Mutating an antibody Fv against a Micromonospora VHL beta domain protein

The target was a von Hippel-Lindau disease tumour suppressor beta domain-containing protein from Micromonospora, possibly just one domain of it: MRSTGGGRSTYVDFVNARRERVVVYWLDWDGRRRQYRTLGPGESYRQQTYVGHPWVVTNDRGWALACFQPEPETRRAVVR

The starting binder was this antibody Fv: VH: EVQLVQSGAEVKKPGASVKVSCKASGYTFTKYDIHWVRQAPGQGLEWIGYIYPDDGDATYRRKFQGRVTMTADTSTSTVYMELSSLRSEDTAVYYCARADYYRPFTPWFAYWGQGTLVTVSS VL: DVQVTQSPSSLSASVGDRVTITCRSSQSLGESGGPQPLSWYLHKPGKAPQLLIYEASNRASGVPDRFSGSGSGTDFTLTISSLQPEDFATYYCQQTFSEPYTFGQGTKVEIK

Here is the predicted structure of the unmutated complex.
């Protein structure tokens, strides 16, 4: 998955519902992971993004836990 | 070549409204937000808000909420900013700018209109 | 709201001088190694602002090599390695971490 241009600005609320730290990555125009934020257990934050810009959340070992695609409406992205 | 061309200077009395236009060319008009920034005499730059021309969705800085309206006409590739209930402190040069981005939450403004002076005086 | 504060508010310098302007954010704009939504603009009276630096350290197209940006988190710097006559202007930093996208108060660079 990779980012594509021309999408509207939107938000994703990332929520770490796990008992371990997670790392939030944007998947760039080439599909490479670019680190944005580290969330401890129970932490959340709102990320500005664009429709067409996928995100991956990993554990500390870099193992993908989930992938999220932003929607025009602000959505919660809960990582379990 | 990306260009943003704004309407000419305006002189208004307190309590009136002004509508400034920003005509875009050289790119796909509907795919980029247009932001508005102003500079009052002797002051710095102040961000006002933006509009996404594809659907007309706009966001305004809280201090302007209720007095500013932004609209877009996709048939003419033009954005408008209307500021109502003008006060003397609204005297400023108003700029439109296209938001460029490489990645989420890092927009920057490489392309600006030439500015529109709005003077509010009794 | 995120505030950005520039230092100094003004300075006098000669052609050829190295000029450094700082911008400090009221909160971190990003983790080290992550995106830094901080831009620098040059502004002359009667002209539109001109983008110099985006994402803290990337020079905009057509901007001379004497301009550089650095920093992350809360502390950012614009450096002009050898001031030229056309560089006398007011410089602004801007954060685009969160709305409203605030500008610094400006730094006026004057000829000595």
């Amino acid at each position: 998955m990779r980012s594509t241009g021309g999408g509207r600005s939107t938000y994703v609320d990332f929520v770490n519902a796990r008992r371990e730290r997670v790392v939030v990555y944007w998947l760039d125009w080439d599909g490479r992971r670019r680190q944005y934020r580290t969330l401890g257990p129970g932490e959340s934050y709102r990320q500005q993004t664009y429709v067409g810009h996928p995100w991956v959340v990993t554990n500390d070992r870099g193992w993908a836990l989930a992938c999220f695609q932003p929607e025009p409406e602000t959505r919660r992205a809960v990582v379990r | 070549e990306v260009q943003l061309v704004q309407s000419g200077a305006e002189v208004k009395k307190p309590g009136a409204s002004v509508k400034v236009s920003c005509k875009a060319s050289g790119y796909t008009f509907t795919k980029y937000d247009i932001h508005w920034v102003r500079q009052a005499p002797g002051q710095g730059l102040e961000w006002i808000g933006y509009i996404y021309p594809d659907d007309g969705d706009a966001t305004y800085r809280r201090k302007f909420q209720g007095r500013v309206t932004m609209t877009a006409d996709t048939s003419t590739s033009t954005v408008y900013m209307e500021l109502s209930s003008l006060r003397s402190e609204d005297t400023a040069v108003y700029y439109c700018a296209r938001a460029d981005y490489y990645r989420p939450f890092t927009p920057w403004f490489a392309y600006w209109g030439q500015g529109t002076l709005v003077t509010v005086s009794s | 709201d995120v505030q950005v504060t520039q230092s100094p508010s003004s300075l006098s310098a000669s052609v050829g001088d190295r000029v450094t302007i700082t911008c400090r954010s009221s909160q971190s704009l990003g983790e080290s190694g992550g995106p830094q939504p901080l831009s620098w603009y040059l502004h002359k009276p009667g002209k539109a602002p001109q983008l110099l630096i985006y994402e803290a350290s990337n020079r905009a197209s057509g901007v001379p090599d004497r301009f550089s940006g650095s920093g992350s988190g809360t502390d950012f710097t614009l450096t002009i390695s050898s001031l030229q006559p056309e560089d006398f202007a007011t410089y602004y930093c801007q954060q685009t971490f969160s709305e409203p996208y605030t500008f610094g108060q400006g730094t006026k660079v004057e000829i000595k």

Numbering runs sequentially along each chain, without an antibody scheme, and binder residues are marked heavy or light. All structures and effects here are predictions from a structural model, plausible but never verified by measurement.

At the start, heavy CDR3 lay against an aromatic patch made of target Trp26, Trp29, Tyr36, Tyr50 and Trp55. Heavy CDR1 and CDR2 met the target loop from Gly6 to Arg8, while the light chain reached target Tyr11 and the strand from Tyr36 to Thr38. Each variant was built on the best design so far, which I call the template.

The first variant combined heavy Tyr102Asp with light Pro35Tyr. The tyrosine had rested against target Trp26 and Trp29, and the proline against target Tyr36. The pair left the predicted hold looser than the template's. No reliable binding pose emerged, and the two effects could not be separated.

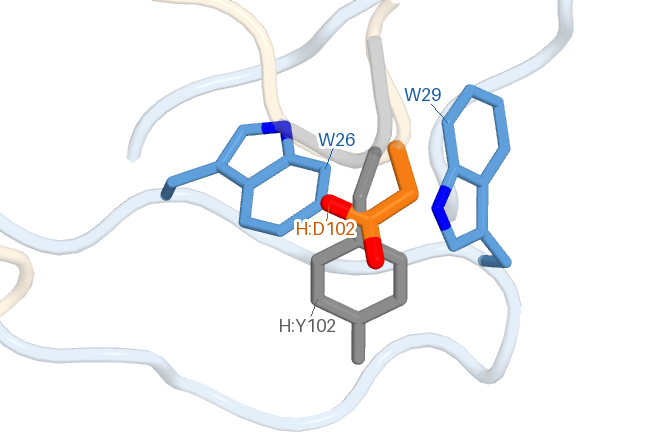
Heavy Tyr102Asp is shown with target Trp26 and Trp29, with the old side chain gray, the new one orange and the target blue. The close-ups each come from a single predicted structure, whose polar contacts are dashed; the text goes by what most predictions agree on, which may be fewer bonds.

Next came heavy Lys31Asp, heavy Asp57Lys and light Glu31Ser. The lysine had touched target Gly6, the aspartate had formed a salt bridge with target Arg8, and the glutamate had met target Arg37 and Thr38. These mutations compromised predicted affinity. The pose was uncertain, though a lysine facing an arginine could have turned attraction into repulsion.

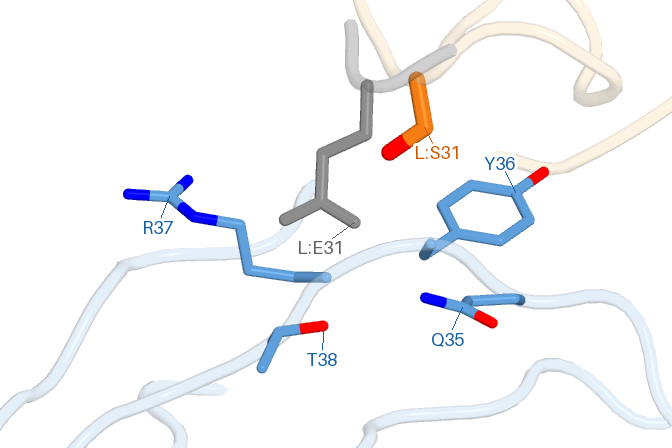
Light Glu31Ser is laid onto the earlier pose beside target Gln35, Tyr36, Arg37 and Thr38.

Heavy Lys31Asp was then tried with heavy Tyr52Phe and light Pro35Asn. Heavy Tyr52 had hydrogen-bonded to the backbone of target Gly6 and leaned on Arg8, while the other two touched target Gly6 and Tyr36. This variant was predicted to bind less strongly than the template. Losing the tyrosine hydroxyl may have contributed, but there was no dependable pose to check.

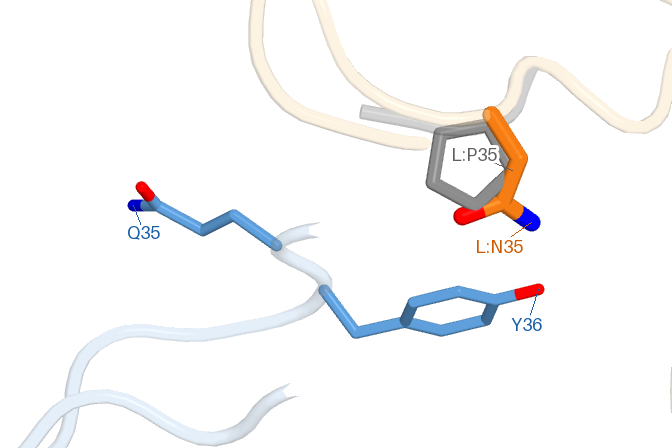
Light Pro35Asn is laid onto the earlier pose beside target Gln35 and Tyr36.

As for heavy Lys31Tyr, which replaced only the lysine against target Gly6, the binder ended up with worse predicted binding. It could not be placed with confidence. Perhaps the glycine-rich loop offered little room or support for a rigid ring.

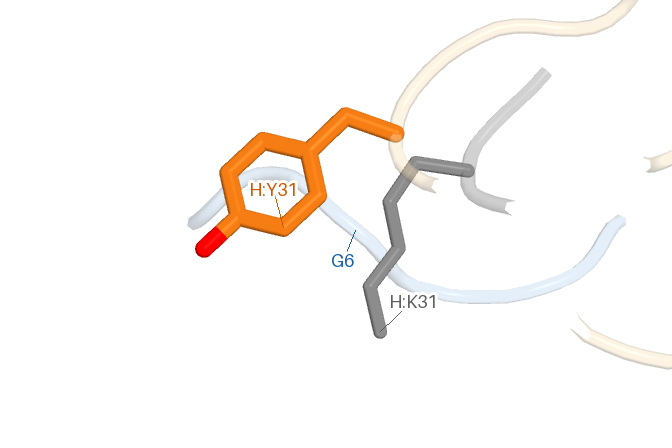
Heavy Lys31Tyr is shown with target Gly6.

Light Gly34Asn changed a CDR1 residue that only grazed target Gln35. The sequence containing it was predicted to bind far more tightly and became the template. The asparagine made no lasting contact, and light Glu31 and Pro35 lost their contacts along target Tyr36 to Thr38. The contacts therefore did not explain the gain, although replacing a flexible glycine may have changed the loop's preferred shape.

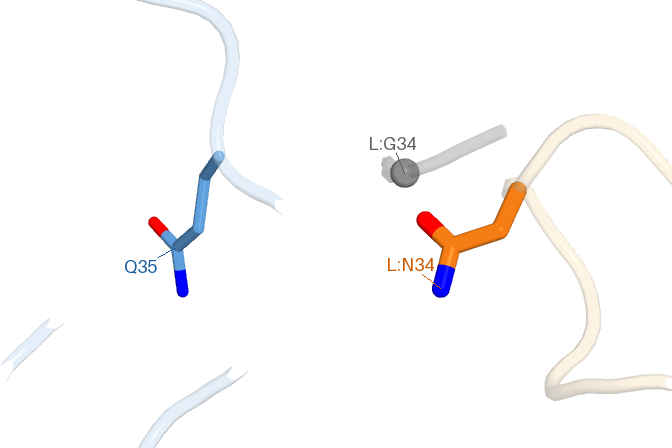
Light Gly34Asn is shown with target Gln35.

Heavy Tyr102Asp was next tested alone, removing the ring from a residue that lay against target Trp26 and Trp29 and bonded to Trp29 through its backbone. It left the predicted hold far looser, with no trustworthy pose. In this version of the loop, the aromatic packing probably mattered.

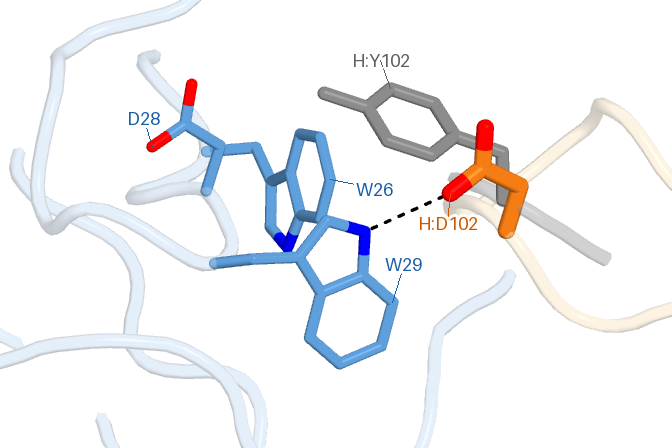
Heavy Tyr102Asp is shown with target Trp26, Asp28 and Trp29.

Heavy Tyr52Thr, Tyr102Pro and Arg103Gly came together. The old residues had respectively covered target Gly7 and Arg8, Trp26 and Trp29, and Trp26 and Tyr36. The mutations severely compromised computed affinity, and the pose was unresolved. Shrinking three large interface side chains likely removed too much packing, though none could be blamed individually.

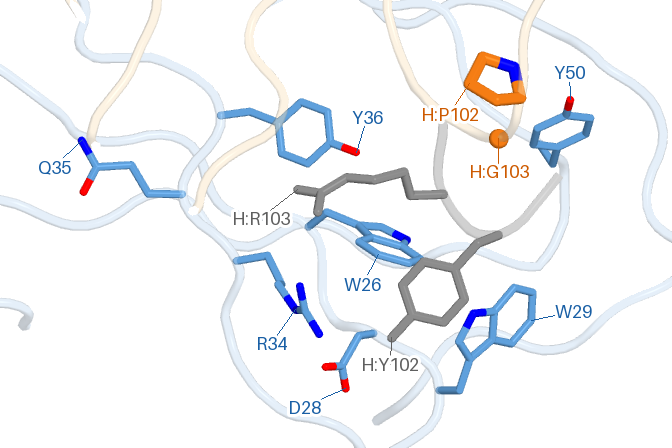
Heavy Arg103Gly and Tyr102Pro are shown with target residues including Trp26, Trp29, Tyr36 and Tyr50.

Another variant paired heavy Tyr102Asp, at the target tryptophans, with heavy Thr106Phe, where the threonine had no stable contact. It was predicted to bind far less strongly than the template. No clear pose formed, and the added ring evidently did not make up for the one removed.

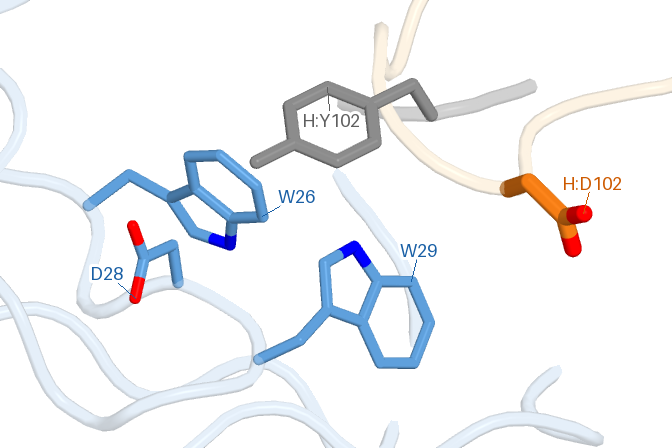
Heavy Tyr102Asp is laid onto the earlier pose beside target Trp26, Asp28 and Trp29.

Heavy Tyr102Asp was also combined with heavy Phe105Asn and light Pro35Val. The tyrosine had lain on the same tryptophans, the phenylalanine had bonded to target Gln48 through its backbone, and the proline by now had no steady partner. With this trio, the binder ended up binding better in the prediction, and all three mutations entered the template. Heavy Asp102 and Asn105 kept the backbone hydrogen bonds to target Trp29 and Gln48, while light Val35 made no lasting contact. No new contact explained the gain. Since the aspartate alone had been harmful, one or both companions apparently changed what the loop could accept.

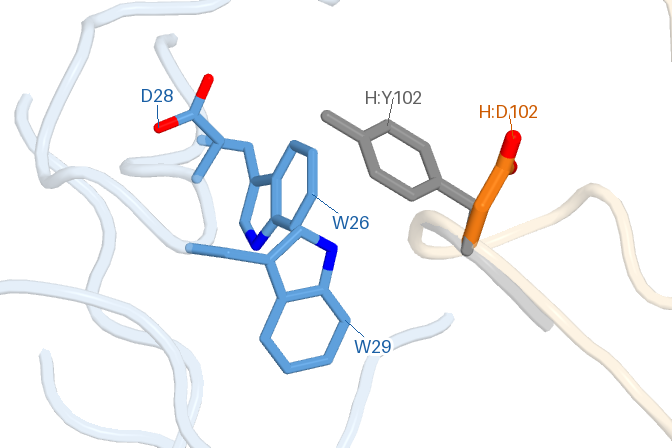
Heavy Tyr102Asp is shown near target Trp26, Asp28 and Trp29.

Heavy Asp55Gln and Asp57Trp replaced the aspartates bridged to target Arg8, and heavy Pro107Phe changed a residue that brushed target Tyr50. The sequence containing them was predicted to bind more loosely. Heavy Trp57 lay against target Arg8 and Pro72, heavy Gln55 had no steady partner, and heavy Phe107 still only brushed target Tyr50. The new packing probably did not repay the lost charge pairing.

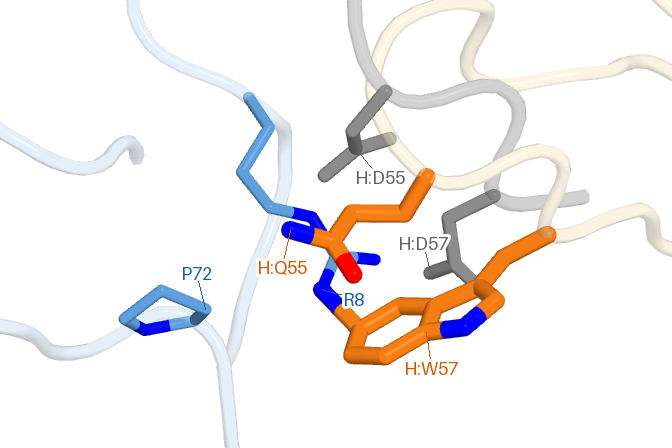
Heavy Asp57Trp and Asp55Gln are shown with target Arg8 and Pro72.

Heavy Thr106Phe was then made alone, at a threonine still without a stable contact. It left the modelled hold far looser than the template's. There was no reliable pose, so I can only suggest that this loop could not accommodate the ring.

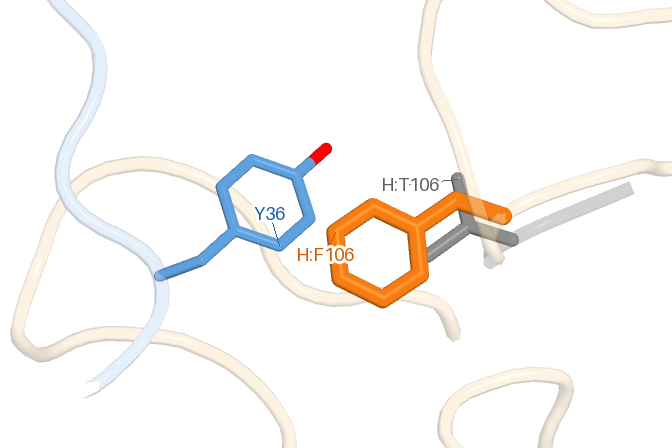
Heavy Thr106Phe is shown with target Tyr36.

Heavy Thr106Phe was next paired with heavy Trp108Pro. Neither old residue had steadily touched the target. The mutations greatly boosted predicted affinity, and this variant became the template. The pose shifted, with heavy Phe106 settling against target Tyr36, Gln47 and Gln48 and making a backbone hydrogen bond to Gln48. Heavy Lys31 gained a backbone bond with target Gly7, and heavy Tyr50 reached target Ser9. Meanwhile heavy Tyr101 left target Tyr50, and heavy Arg103 left target Trp26 to sit near the like-charged target Arg34.

Heavy Pro108 made no steady contact, yet it was the only difference from the previous variant. Removing the bulky tryptophan or constraining the backbone likely let the loop present the phenylalanine. The proline was never tested alone.

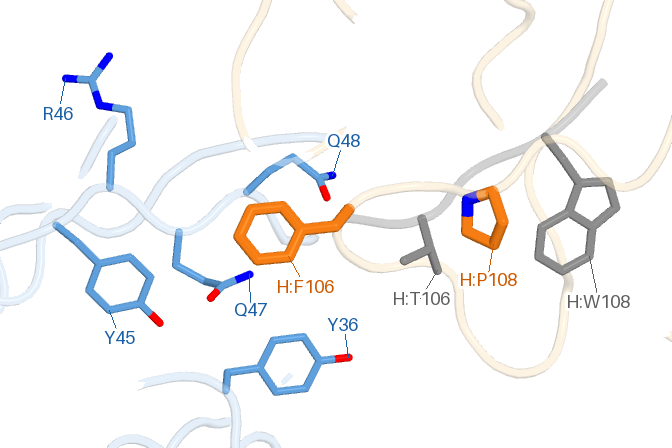
Heavy Thr106Phe and Trp108Pro are shown with target Tyr36 and Tyr45 through Gln48.

Heavy Tyr52Glu came with light Gly33Asn. The tyrosine had lain along target Gly7 and Arg8, bonding to the Arg8 backbone, and the glycine had skimmed target Gln35. The variant was predicted to bind far less strongly than the template. Light Asn33 hydrogen-bonded to target Gln35, but the pose moved and heavy Glu52 scarcely reached target Ser9 and Tyr11. Heavy Lys31 also lost its bond with target Gly7, suggesting that the ring had helped anchor this loop.

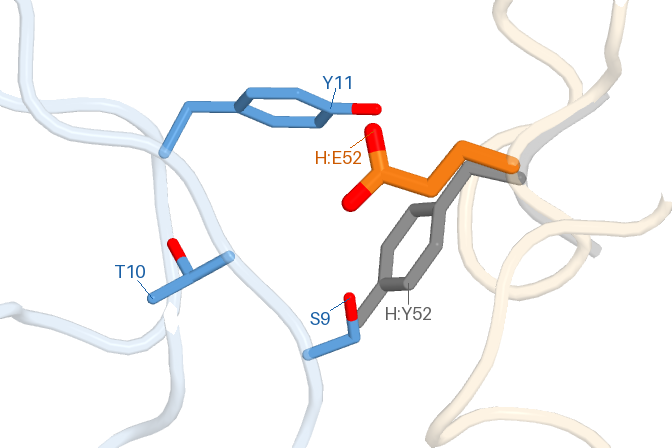
Heavy Tyr52Glu is shown with target Ser9, Thr10 and Tyr11, the old binder laid onto the new pose.

Heavy Lys31Ile, heavy Tyr50Val and light Val35Ala changed residues that respectively met target Gly6 and Gly7, Ser9, and Gln35 and Tyr36. Here the binder ended up with worse computed binding. Light Ala35 kept the valine's contacts, but heavy Ile31 lost the bond with target Gly7 and heavy Val50 fell out of contact. Heavy Asp33 and Tyr52 picked up target Ser9 instead. The heavy mutations seemed the likelier cause, though neither was isolated.

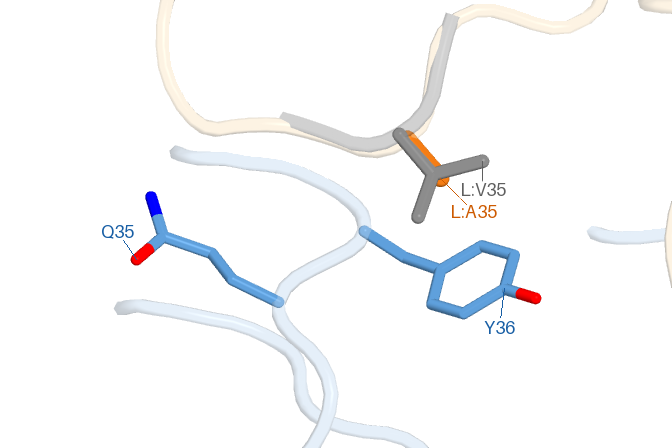
Light Val35Ala is shown with target Gln35 and Tyr36.

Heavy Pro104Trp replaced a proline nestled among target Trp26, Trp29 and Tyr50, with a backbone bond to that tyrosine. The sequence containing it was predicted to bind far more loosely. Despite its size, the tryptophan only grazed target Trp26, Tyr50 and His53, and heavy Asn105 lost its packing against target Tyr36. Proline's compact ring often sits well on aromatic faces, and the larger side chain probably did not fit.

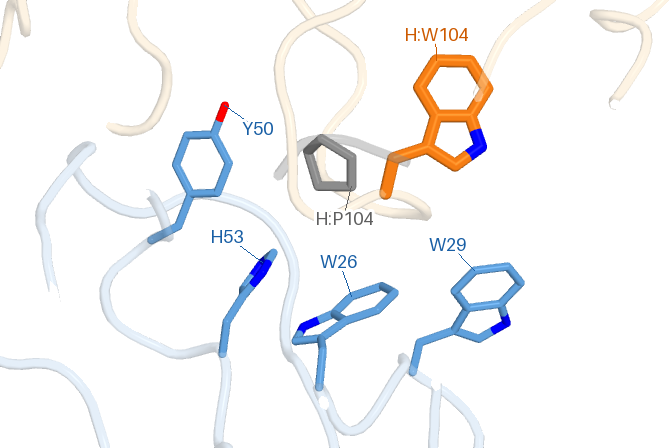
Heavy Pro104Trp is shown with target Trp26, Trp29, Tyr50 and His53.

Heavy Tyr52Val was combined with heavy Asn105Phe. The tyrosine had held target Gly7 and Arg8, and the asparagine had sat against target Tyr36, Thr49 and Trp55, hydrogen-bonding to Thr49. The mutations severely compromised predicted affinity. In a shifted pose, heavy Val52 hardly reached target Arg8, and heavy Phe105 made only a backbone bond to target Gln48. Either loss of packing could have been responsible.

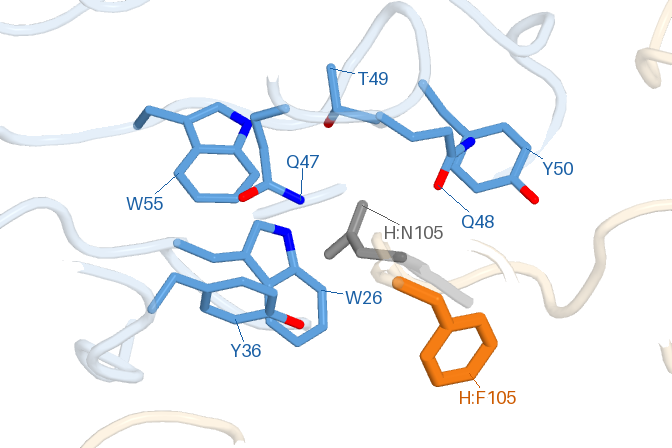
Heavy Asn105Phe is shown with target residues including Tyr36, Gln48, Thr49 and Trp55.

The best design overall was the template that added heavy Thr106Phe and Trp108Pro to heavy Tyr102Asp and Phe105Asn and light Gly34Asn and Pro35Val. It had a confidently modelled interface and was predicted to bind far better than the start.

Its sequence was: VH: EVQLVQSGAEVKKPGASVKVSCKASGYTFTKYDIHWVRQAPGQGLEWIGYIYPDDGDATYRRKFQGRVTMTADTSTSTVYMELSSLRSEDTAVYYCARADYDRPNFPPFAYWGQGTLVTVSS VL: DVQVTQSPSSLSASVGDRVTITCRSSQSLGESGNVQPLSWYLHKPGKAPQLLIYEASNRASGVPDRFSGSGSGTDFTLTISSLQPEDFATYYCQQTFSEPYTFGQGTKVEIK

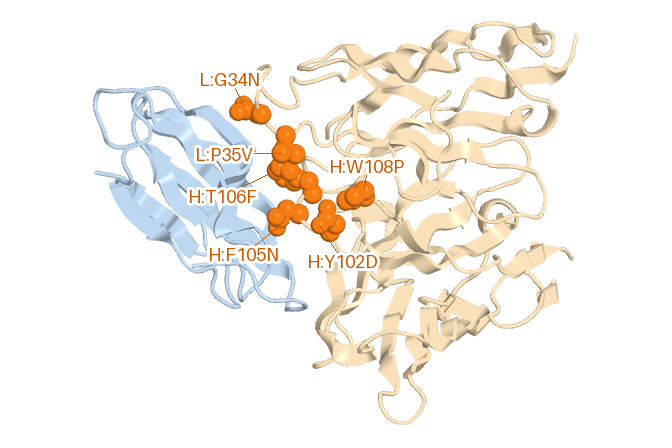
The final complex is shown with the target pale blue, the binder pale orange and the side chains that differ from the start as orange spheres.

Against this target, the predictions favored a heavy CDR3 shaped to the aromatic patch. That meant compact Pro104 among target Trp26, Trp29 and Tyr50, small polar Asn105 at target Thr49, and aromatic Phe106 against target Tyr36, Gln47 and Gln48, accompanied by heavy Pro108. Along target Gly6 to Ser9, they favored keeping heavy Lys31, the rings of heavy Tyr50 and Tyr52, and acidic heavy Asp55 and Asp57 around target Arg8, though most of these were changed only in combinations. Light Asn34 and Val35 added hydrogen bonds and packing along target Gln35 to Arg37 in the final pose.

The predictions disfavored bulk at heavy 104, variants that gave up heavy Tyr52 or the salt bridges, and heavy Asp102 or Phe106 introduced alone. Both of those residues belonged to the best design, but each was favored only with the right companions.